Biochemist: The target is bacterial large ribosomal subunit protein uL23: MKLTNYDIIVRPVITEKTMNQMALRQYTFLVHPDANKSMIKRAIEDIFGVKVEDVKTINYQGKKKRVGMSFGKRPDYKKAIIKLAADSKGIEFFEGFGA

The starting nanobody, numbered sequentially rather than by an antibody scheme, is: EVQLLESGGGLVQPGGSLRLSCAASGFTASWSFESWVRQAPGKGPEWVSGIDLDTDGTYYADSVKGRFTISRDNSKNTLYLQMNSLRAEDTAVYYCAKLLIGLGGRFEAYRGQGTLVTVSS

Backbone model:
Amino acid sequence: MKLTNYDIIVRPVITEKTMNQMALRQYTFLVHPDANKSMIKRAIEDIFGVKVEDVKTINYQGKKKRVGMSFGKRPDYKKAIIKLAADSKGIEFFEGFGA
Amino acid sequence: EVQLLESGGGLVQPGGSLRLSCAASGFTASWSFESWVRQAPGKGPEWVSGIDLDTDGTYYADSVKGRFTISRDNSKNTLYLQMNSLRAEDTAVYYCAKLLIGLGGRFEAYRGQGTLVTVSS
Repeated sequence: MKLTNYDIIVRPVITEKTMNQMALRQYTFLVHPDANKSMIKRAIEDIFGVKVEDVKTINYQGKKKRVGMSFGKRPDYKKAIIKLAADSKGIEFFEGFGA
Repeated sequence: EVQLLESGGGLVQPGGSLRLSCAASGFTASWSFESWVRQAPGKGPEWVSGIDLDTDGTYYADSVKGRFTISRDNSKNTLYLQMNSLRAEDTAVYYCAKLLIGLGGRFEAYRGQGTLVTVSS
């Protein structure tokens, strides 16, 4: 099953911490749990027209919760931390936001 | 077309309060993050506060924590920034900014014209 760039890159993760990391040209996205680092790198480069130096991924297991006498589970999710190459432009989407 | 209109700025003494408003019109989006960014004279822009409309999570820069409160009225599509205990260093043009994913999955960013807040004795 082929994932499109917009299937891979779900949305930005914007918090106080991730806003601070943007000054270091690092950006955090919620990504499809089946996406690997190469897919994420390509998708970011295609969507934003930037050069990616490194991708780190963090997998989160959905929290279990009690439902009567059994357990339910929230969906798993994945975050990606994107570091741009030194000679890359910043992501304009966020610079219009903050610049 | 998305339009953002800030209001509520003005001249206030230190320790005073102001409430900024940002009325939005235009696009419907599958996700958006709404925020306030300020720019003091001769300085670069500084992000102040934001709200994620999916989670209702609110976020603040360390410089404003405990003094500023971000909120919104969904029925009016209006973003607010309540600013209390204002200090001289809060003097800036305040912009509302909206990051969104529009229909068709495009990442879009918008910023209003800004409203001036002057905190002076």

Structural biologist: Every structure and binding effect here comes from a computed model of the interface, not from measurement.

Biochemist: What's your estimate for Leu100 to Trp with Phe107 to Trp, in the binder's CDR3?

Structural biologist: Weaker binding, by this estimate. Phe107 sits against the target's hydrophobic Tyr6, Pro12, Ile47, Phe48 and Phe93, while Leu100 only grazes Phe93. Tryptophan may be too bulky for that patch, but this candidate has no reliable pose to check.

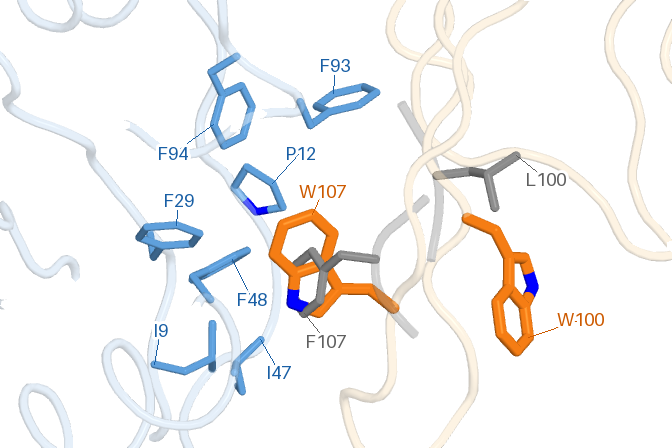
Binder Phe107 to Trp and Leu100 to Trp, old side chains gray and new orange, with target residues including Pro12, Phe48 and Phe93 in blue. Throughout, dashed lines are the polar contacts of just the one model drawn; the text counts only contacts that most of the models share.

Biochemist: How would Phe107 to Ser with Ala109 to Ser change the interaction?

Structural biologist: It would weaken it, as modelled. Ser109 still meets target Phe93, but Ser107 keeps only target Ile47 and Phe48, probably being too small and polar for the patch. The binder shifts, separating its Trp31 from target Arg11 and Pro12 and breaking its Asp54 salt bridge to Arg11.

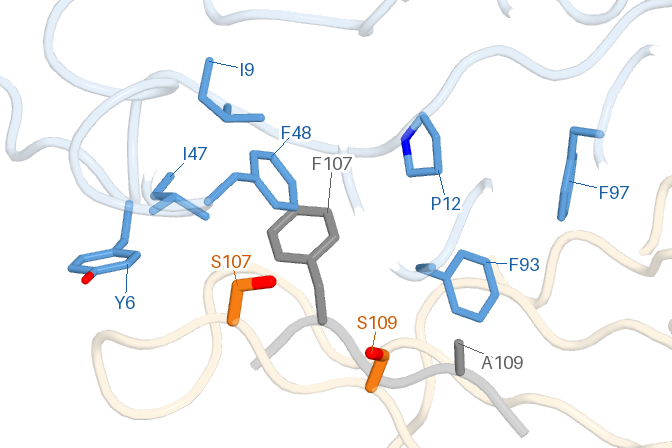
Phe107 to Ser and Ala109 to Ser, with target Ile47, Phe48 and Phe93.

Biochemist: Describe how Leu99 to Gly with Leu100 to Phe compares with the current lead.

Structural biologist: It is predicted to bind far more weakly. Leu99 in CDR3 lies against target Phe93, Phe94 and Phe97, and glycine has no side chain to offer those rings. That is a plausible cause, though the candidate can't be placed with confidence.

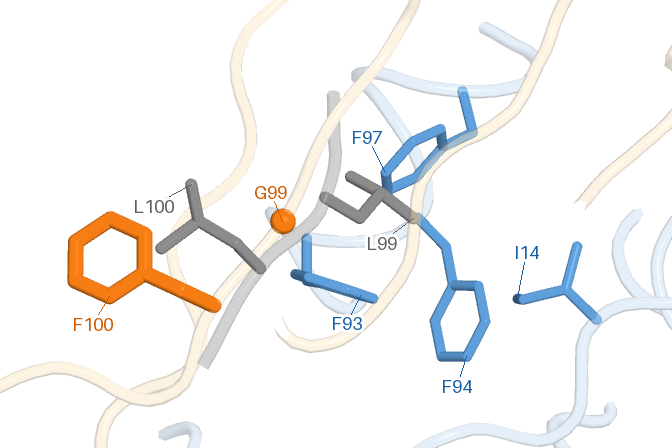
Leu99 to Gly and Leu100 to Phe, with target Phe93, Phe94 and Phe97.

Biochemist: What's Glu108 to Gly likely to do?

Structural biologist: Likely nothing, the prediction says. This CDR3 glutamate only brushes target Phe93, and glycine makes no lasting contact, so there seems little to lose.

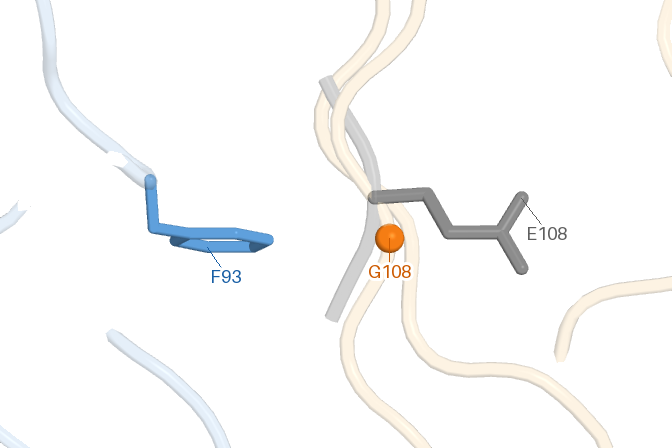
Glu108 to Gly, with target Phe93.

Biochemist: Would Ile101 to Val with Gly105 to His strengthen the grip?

Structural biologist: No, predicted binding stays roughly where it was. Both are in CDR3. Valine, one carbon smaller, still rests on target Arg11. His105 skims target Tyr6, as glycine does, and just reaches Asp7.

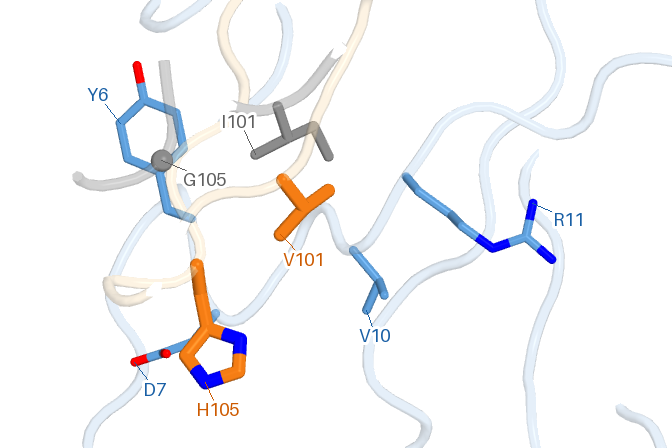
Ile101 to Val and Gly105 to His, with target Tyr6, Asp7 and Arg11.

Biochemist: True or false: Pro45 to Leu with Glu108 to Asn would cost some binding.

Structural biologist: False; modelled binding is retained. Framework position 45 trades a faint contact with target Ala99 for equally faint ones with Glu95 and Gly96, and Asn108 drops the slight touch on target Phe93. Both positions look peripheral.

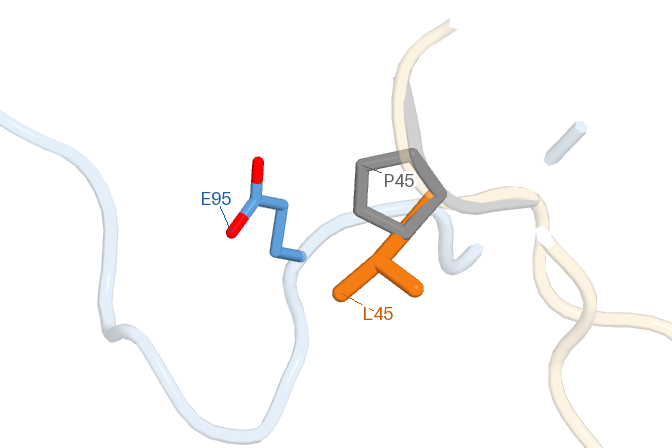
Pro45 to Leu near target Glu95, with the old binder laid onto the new pose.

Biochemist: Your best estimate for Leu99 to Gly with Gly105 to Ala?

Structural biologist: Much weaker binding, by this estimate, and no dependable pose. Gly105 hardly meets target Tyr6, whereas Leu99 engages the target's phenylalanine cluster. Both Gly99 candidates fall sharply, suggesting that position needs a side chain.

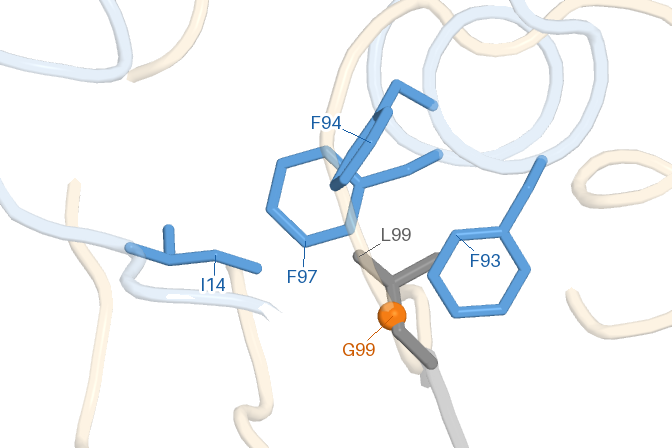
Leu99 to Gly, laid onto the earlier design's pose, with target Phe93, Phe94 and Phe97.

Biochemist: How would Ile101 to Val with Gly102 to Thr change things?

Structural biologist: It would strengthen predicted binding, so this candidate becomes the current lead. Val101 stays on target Arg11, and position 102 has no stable contact before or after. Elsewhere, binder Val37 gains packing against target Gly96 and Phe97, and binder Tyr60 a backbone hydrogen bond to target Glu16, while the Asp54 salt bridge goes. The mutated residues' own contacts don't explain the gain, and neither can take sole credit.

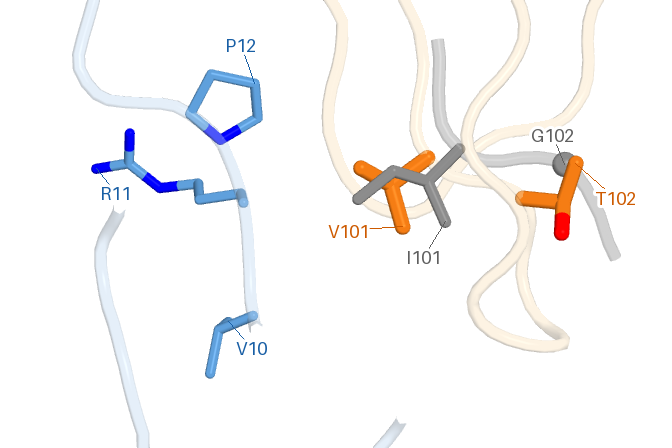
Ile101 to Val and Gly102 to Thr, with target Val10, Arg11 and Pro12.

Biochemist: How does Leu99 to Lys with Glu108 to Leu compare with that lead?

Structural biologist: It binds about equally in the model. Lys99 keeps target Phe93 and Phe97, gives up Phe94, and hydrogen-bonds to the backbone of Phe93 and Glu95. Leu108, like glutamate, only grazes Phe93. The binder's Trp31 and Trp47 gain packing while its Ser35 and Val37 lose some.

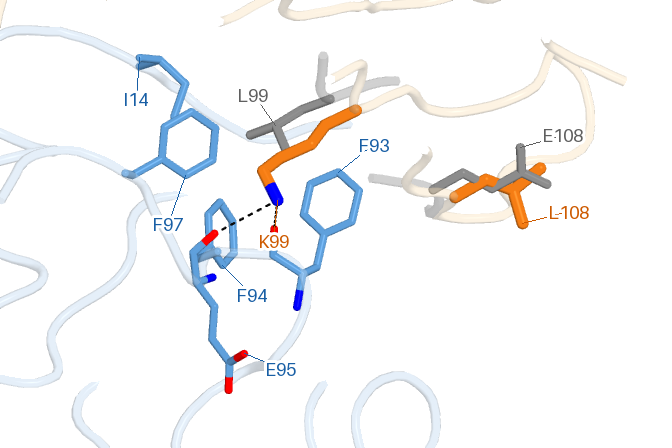
Leu99 to Lys and Glu108 to Leu, with target Phe93, Glu95 and Phe97.

Biochemist: What's Leu99 to Lys likely to do alone?

Structural biologist: Likely enhance binding, by prediction, and it joins the current lead. Lysine's hydrocarbon stem can lie against target Phe93 and Phe97 as leucine does, while its amine can donate hydrogen bonds to the backbone of Phe93 and Glu95. Binder Ser35 and Val37 again lose packing, but Trp31 gains target Phe93, Trp47 gains target Gly98, and Asp54 regains target Arg11. By inference, Leu108 cancels the benefit in the previous candidate.

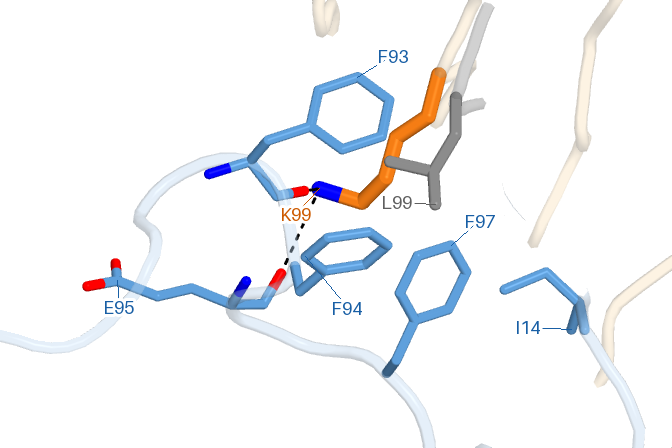
Leu99 to Lys, with target Phe93, Phe94, Glu95 and Phe97.

Biochemist: Would Gly104 to Ser with Ala109 to Ser tighten the grip?

Structural biologist: No, computed binding hardly moves. Position 104 in CDR3 skims target Tyr6 either way, and Ser109 adds only a light touch on target Phe93. Binder Lys65 loses its salt bridge to target Glu16 at no evident cost.

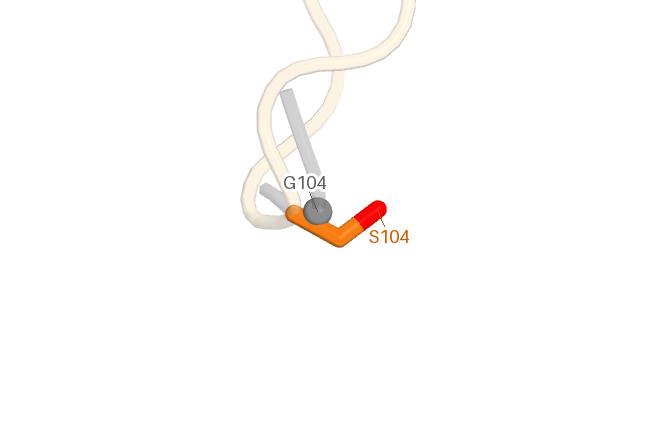
Gly104 to Ser, with no target residue close enough to draw.

Biochemist: True or false: Asp52 to Gly with Glu108 to Pro would cost binding.

Structural biologist: True, the predicted loss is large. In the current lead, Asp52 of CDR2 forms a salt bridge with target Arg11, while Glu108 just brushes target Phe93. Glycine removes that pairing charge and proline may distort CDR3, but without a trustworthy pose or single mutations I can't separate them.

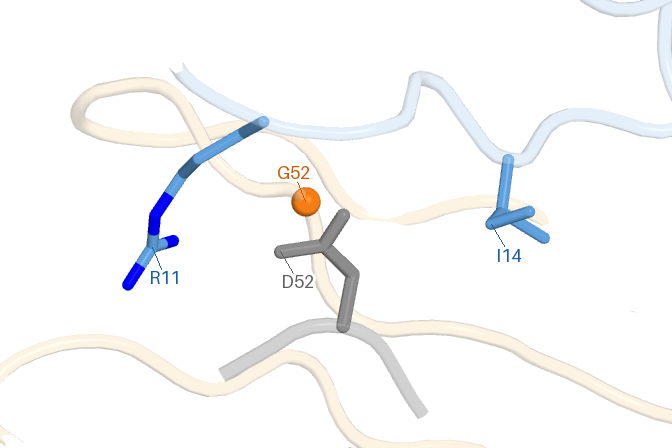
Asp52 to Gly, with target Arg11 and Ile14.

Biochemist: Does Trp47 to Tyr with Ala109 to Leu strengthen, weaken or preserve binding?

Structural biologist: Weakens it greatly, by this estimate. Framework Trp47 spans target Met19, Gly96, Phe97 and Gly98, and the smaller tyrosine misses Gly98. Leu109 grazes target Glu92, where alanine has no lasting contact. Either mutation could contribute.

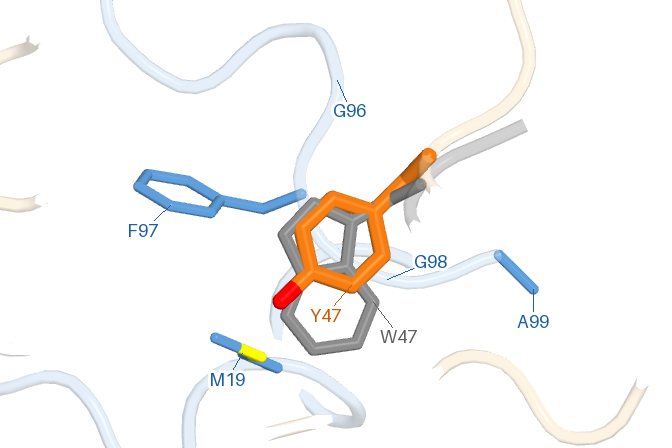
Trp47 to Tyr, with target Met19, Gly96, Phe97 and Gly98.

Biochemist: How would Lys99 to Leu with Arg106 to Gln change the interaction?

Structural biologist: It would weaken it sharply, as modelled. Leu99 meets target Phe93 and Phe94 but loses Phe97 and the backbone hydrogen bonds, and binder Trp31 and Phe107 both leave Phe93. New contacts, including previously unengaged position 106 on target Tyr6, don't compensate. That fits lysine's earlier benefit, though Gln106 may share the blame.

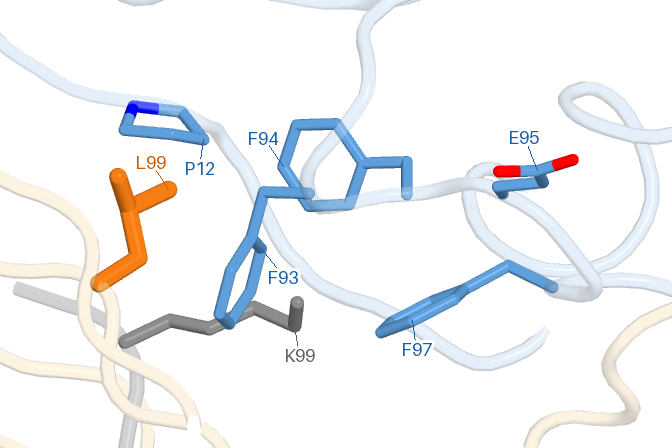
Lys99 to Leu, with target Phe93, Phe94, Glu95 and Phe97.

Biochemist: Describe Trp47 to Tyr with Glu108 to Ile against the current lead.

Structural biologist: It is expected to bind more weakly. Ile108 keeps the marginal touch on target Phe93, and Tyr47 again falls short of target Gly98. Both Tyr47 candidates lose ground, so this surface probably prefers tryptophan's broader ring, though neither isolates the mutation.

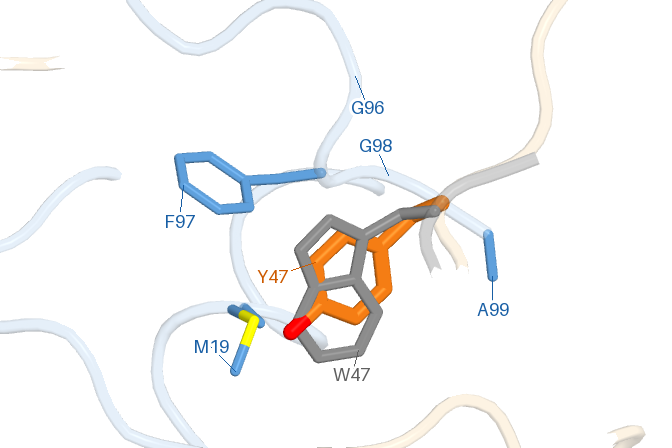
Trp47 to Tyr, with target Met19 and Gly96 through Ala99.

Biochemist: What's Leu100 to Tyr with Ala109 to Ser likely to do?

Structural biologist: Likely enhance binding, the model says, and both enter the current lead. Tyr100 only grazes target Phe93, as leucine does, Ser109 newly brushes it, and binder Lys65 loses its bridge to target Glu16. These contacts don't account for the gain. Ser109 brings no improvement alongside Ser104, which hints at Tyr100 without proving it.

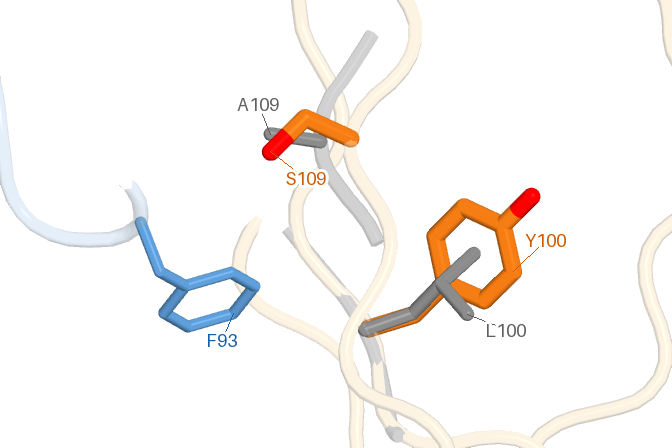
Leu100 to Tyr and Ala109 to Ser, with target Phe93.

Biochemist: Would Gly104 to Ala with Gly105 to Tyr strengthen the grip?

Structural biologist: No, predicted binding is about level, and the current lead stands. Both glycines skim target Tyr6. Ala104 does likewise, while Tyr105 and neighbouring Arg106 settle against it, so extra packing there appears to buy little.

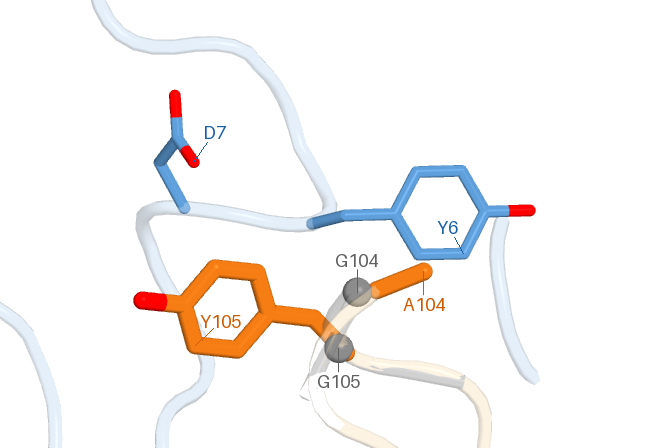
Gly105 to Tyr and Gly104 to Ala, with target Tyr6 and Asp7.

Biochemist: Which candidate is best overall?

Structural biologist: The one carrying Leu99 to Lys, Leu100 to Tyr, Ile101 to Val, Gly102 to Thr and Ala109 to Ser. It has a confidently modelled interface and is predicted to bind far better than the start: EVQLLESGGGLVQPGGSLRLSCAASGFTASWSFESWVRQAPGKGPEWVSGIDLDTDGTYYADSVKGRFTISRDNSKNTLYLQMNSLRAEDTAVYYCAKKYVTLGGRFESYRGQGTLVTVSS

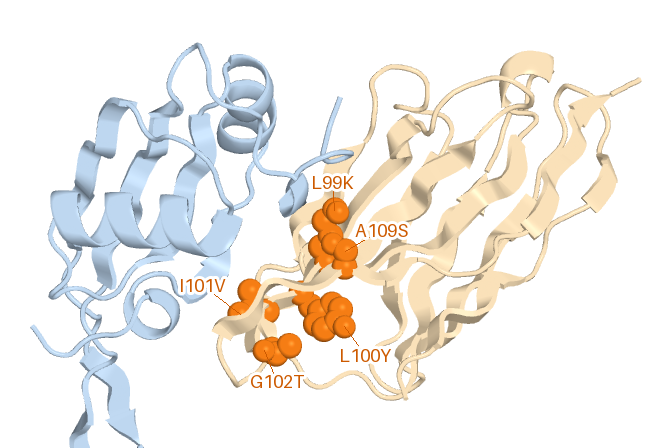
The final complex, target pale blue and binder pale orange, with side chains that differ from the start as orange spheres.

Biochemist: So what does this target want from a binder?

Structural biologist: The predictions favor aromatic side chains over its hydrophobic surface. In the final design, Phe107 covers target Ile9, Pro12, Phe29, Phe48 and Phe93, and Trp47 covers target Met19, Gly96 and Gly98. Binder Trp31, Phe33 and Tyr59 gather around target Ile14, though no candidate varies them.

At position 99 they favor lysine, which combines packing on target Phe93 and Phe97 with hydrogen bonding to the backbone. Target Arg11 is met by a CDR2 aspartate and a branched hydrophobic residue at 101. Val101 with Thr102, and Tyr100 with Ser109, are favored as pairs for unclear reasons, while 104 and 105 tolerate change.

They disfavor glycine at 99, serine or tryptophan at 107, tyrosine at 47, and Gly52 with Pro108, although each of those warnings rests on paired mutations.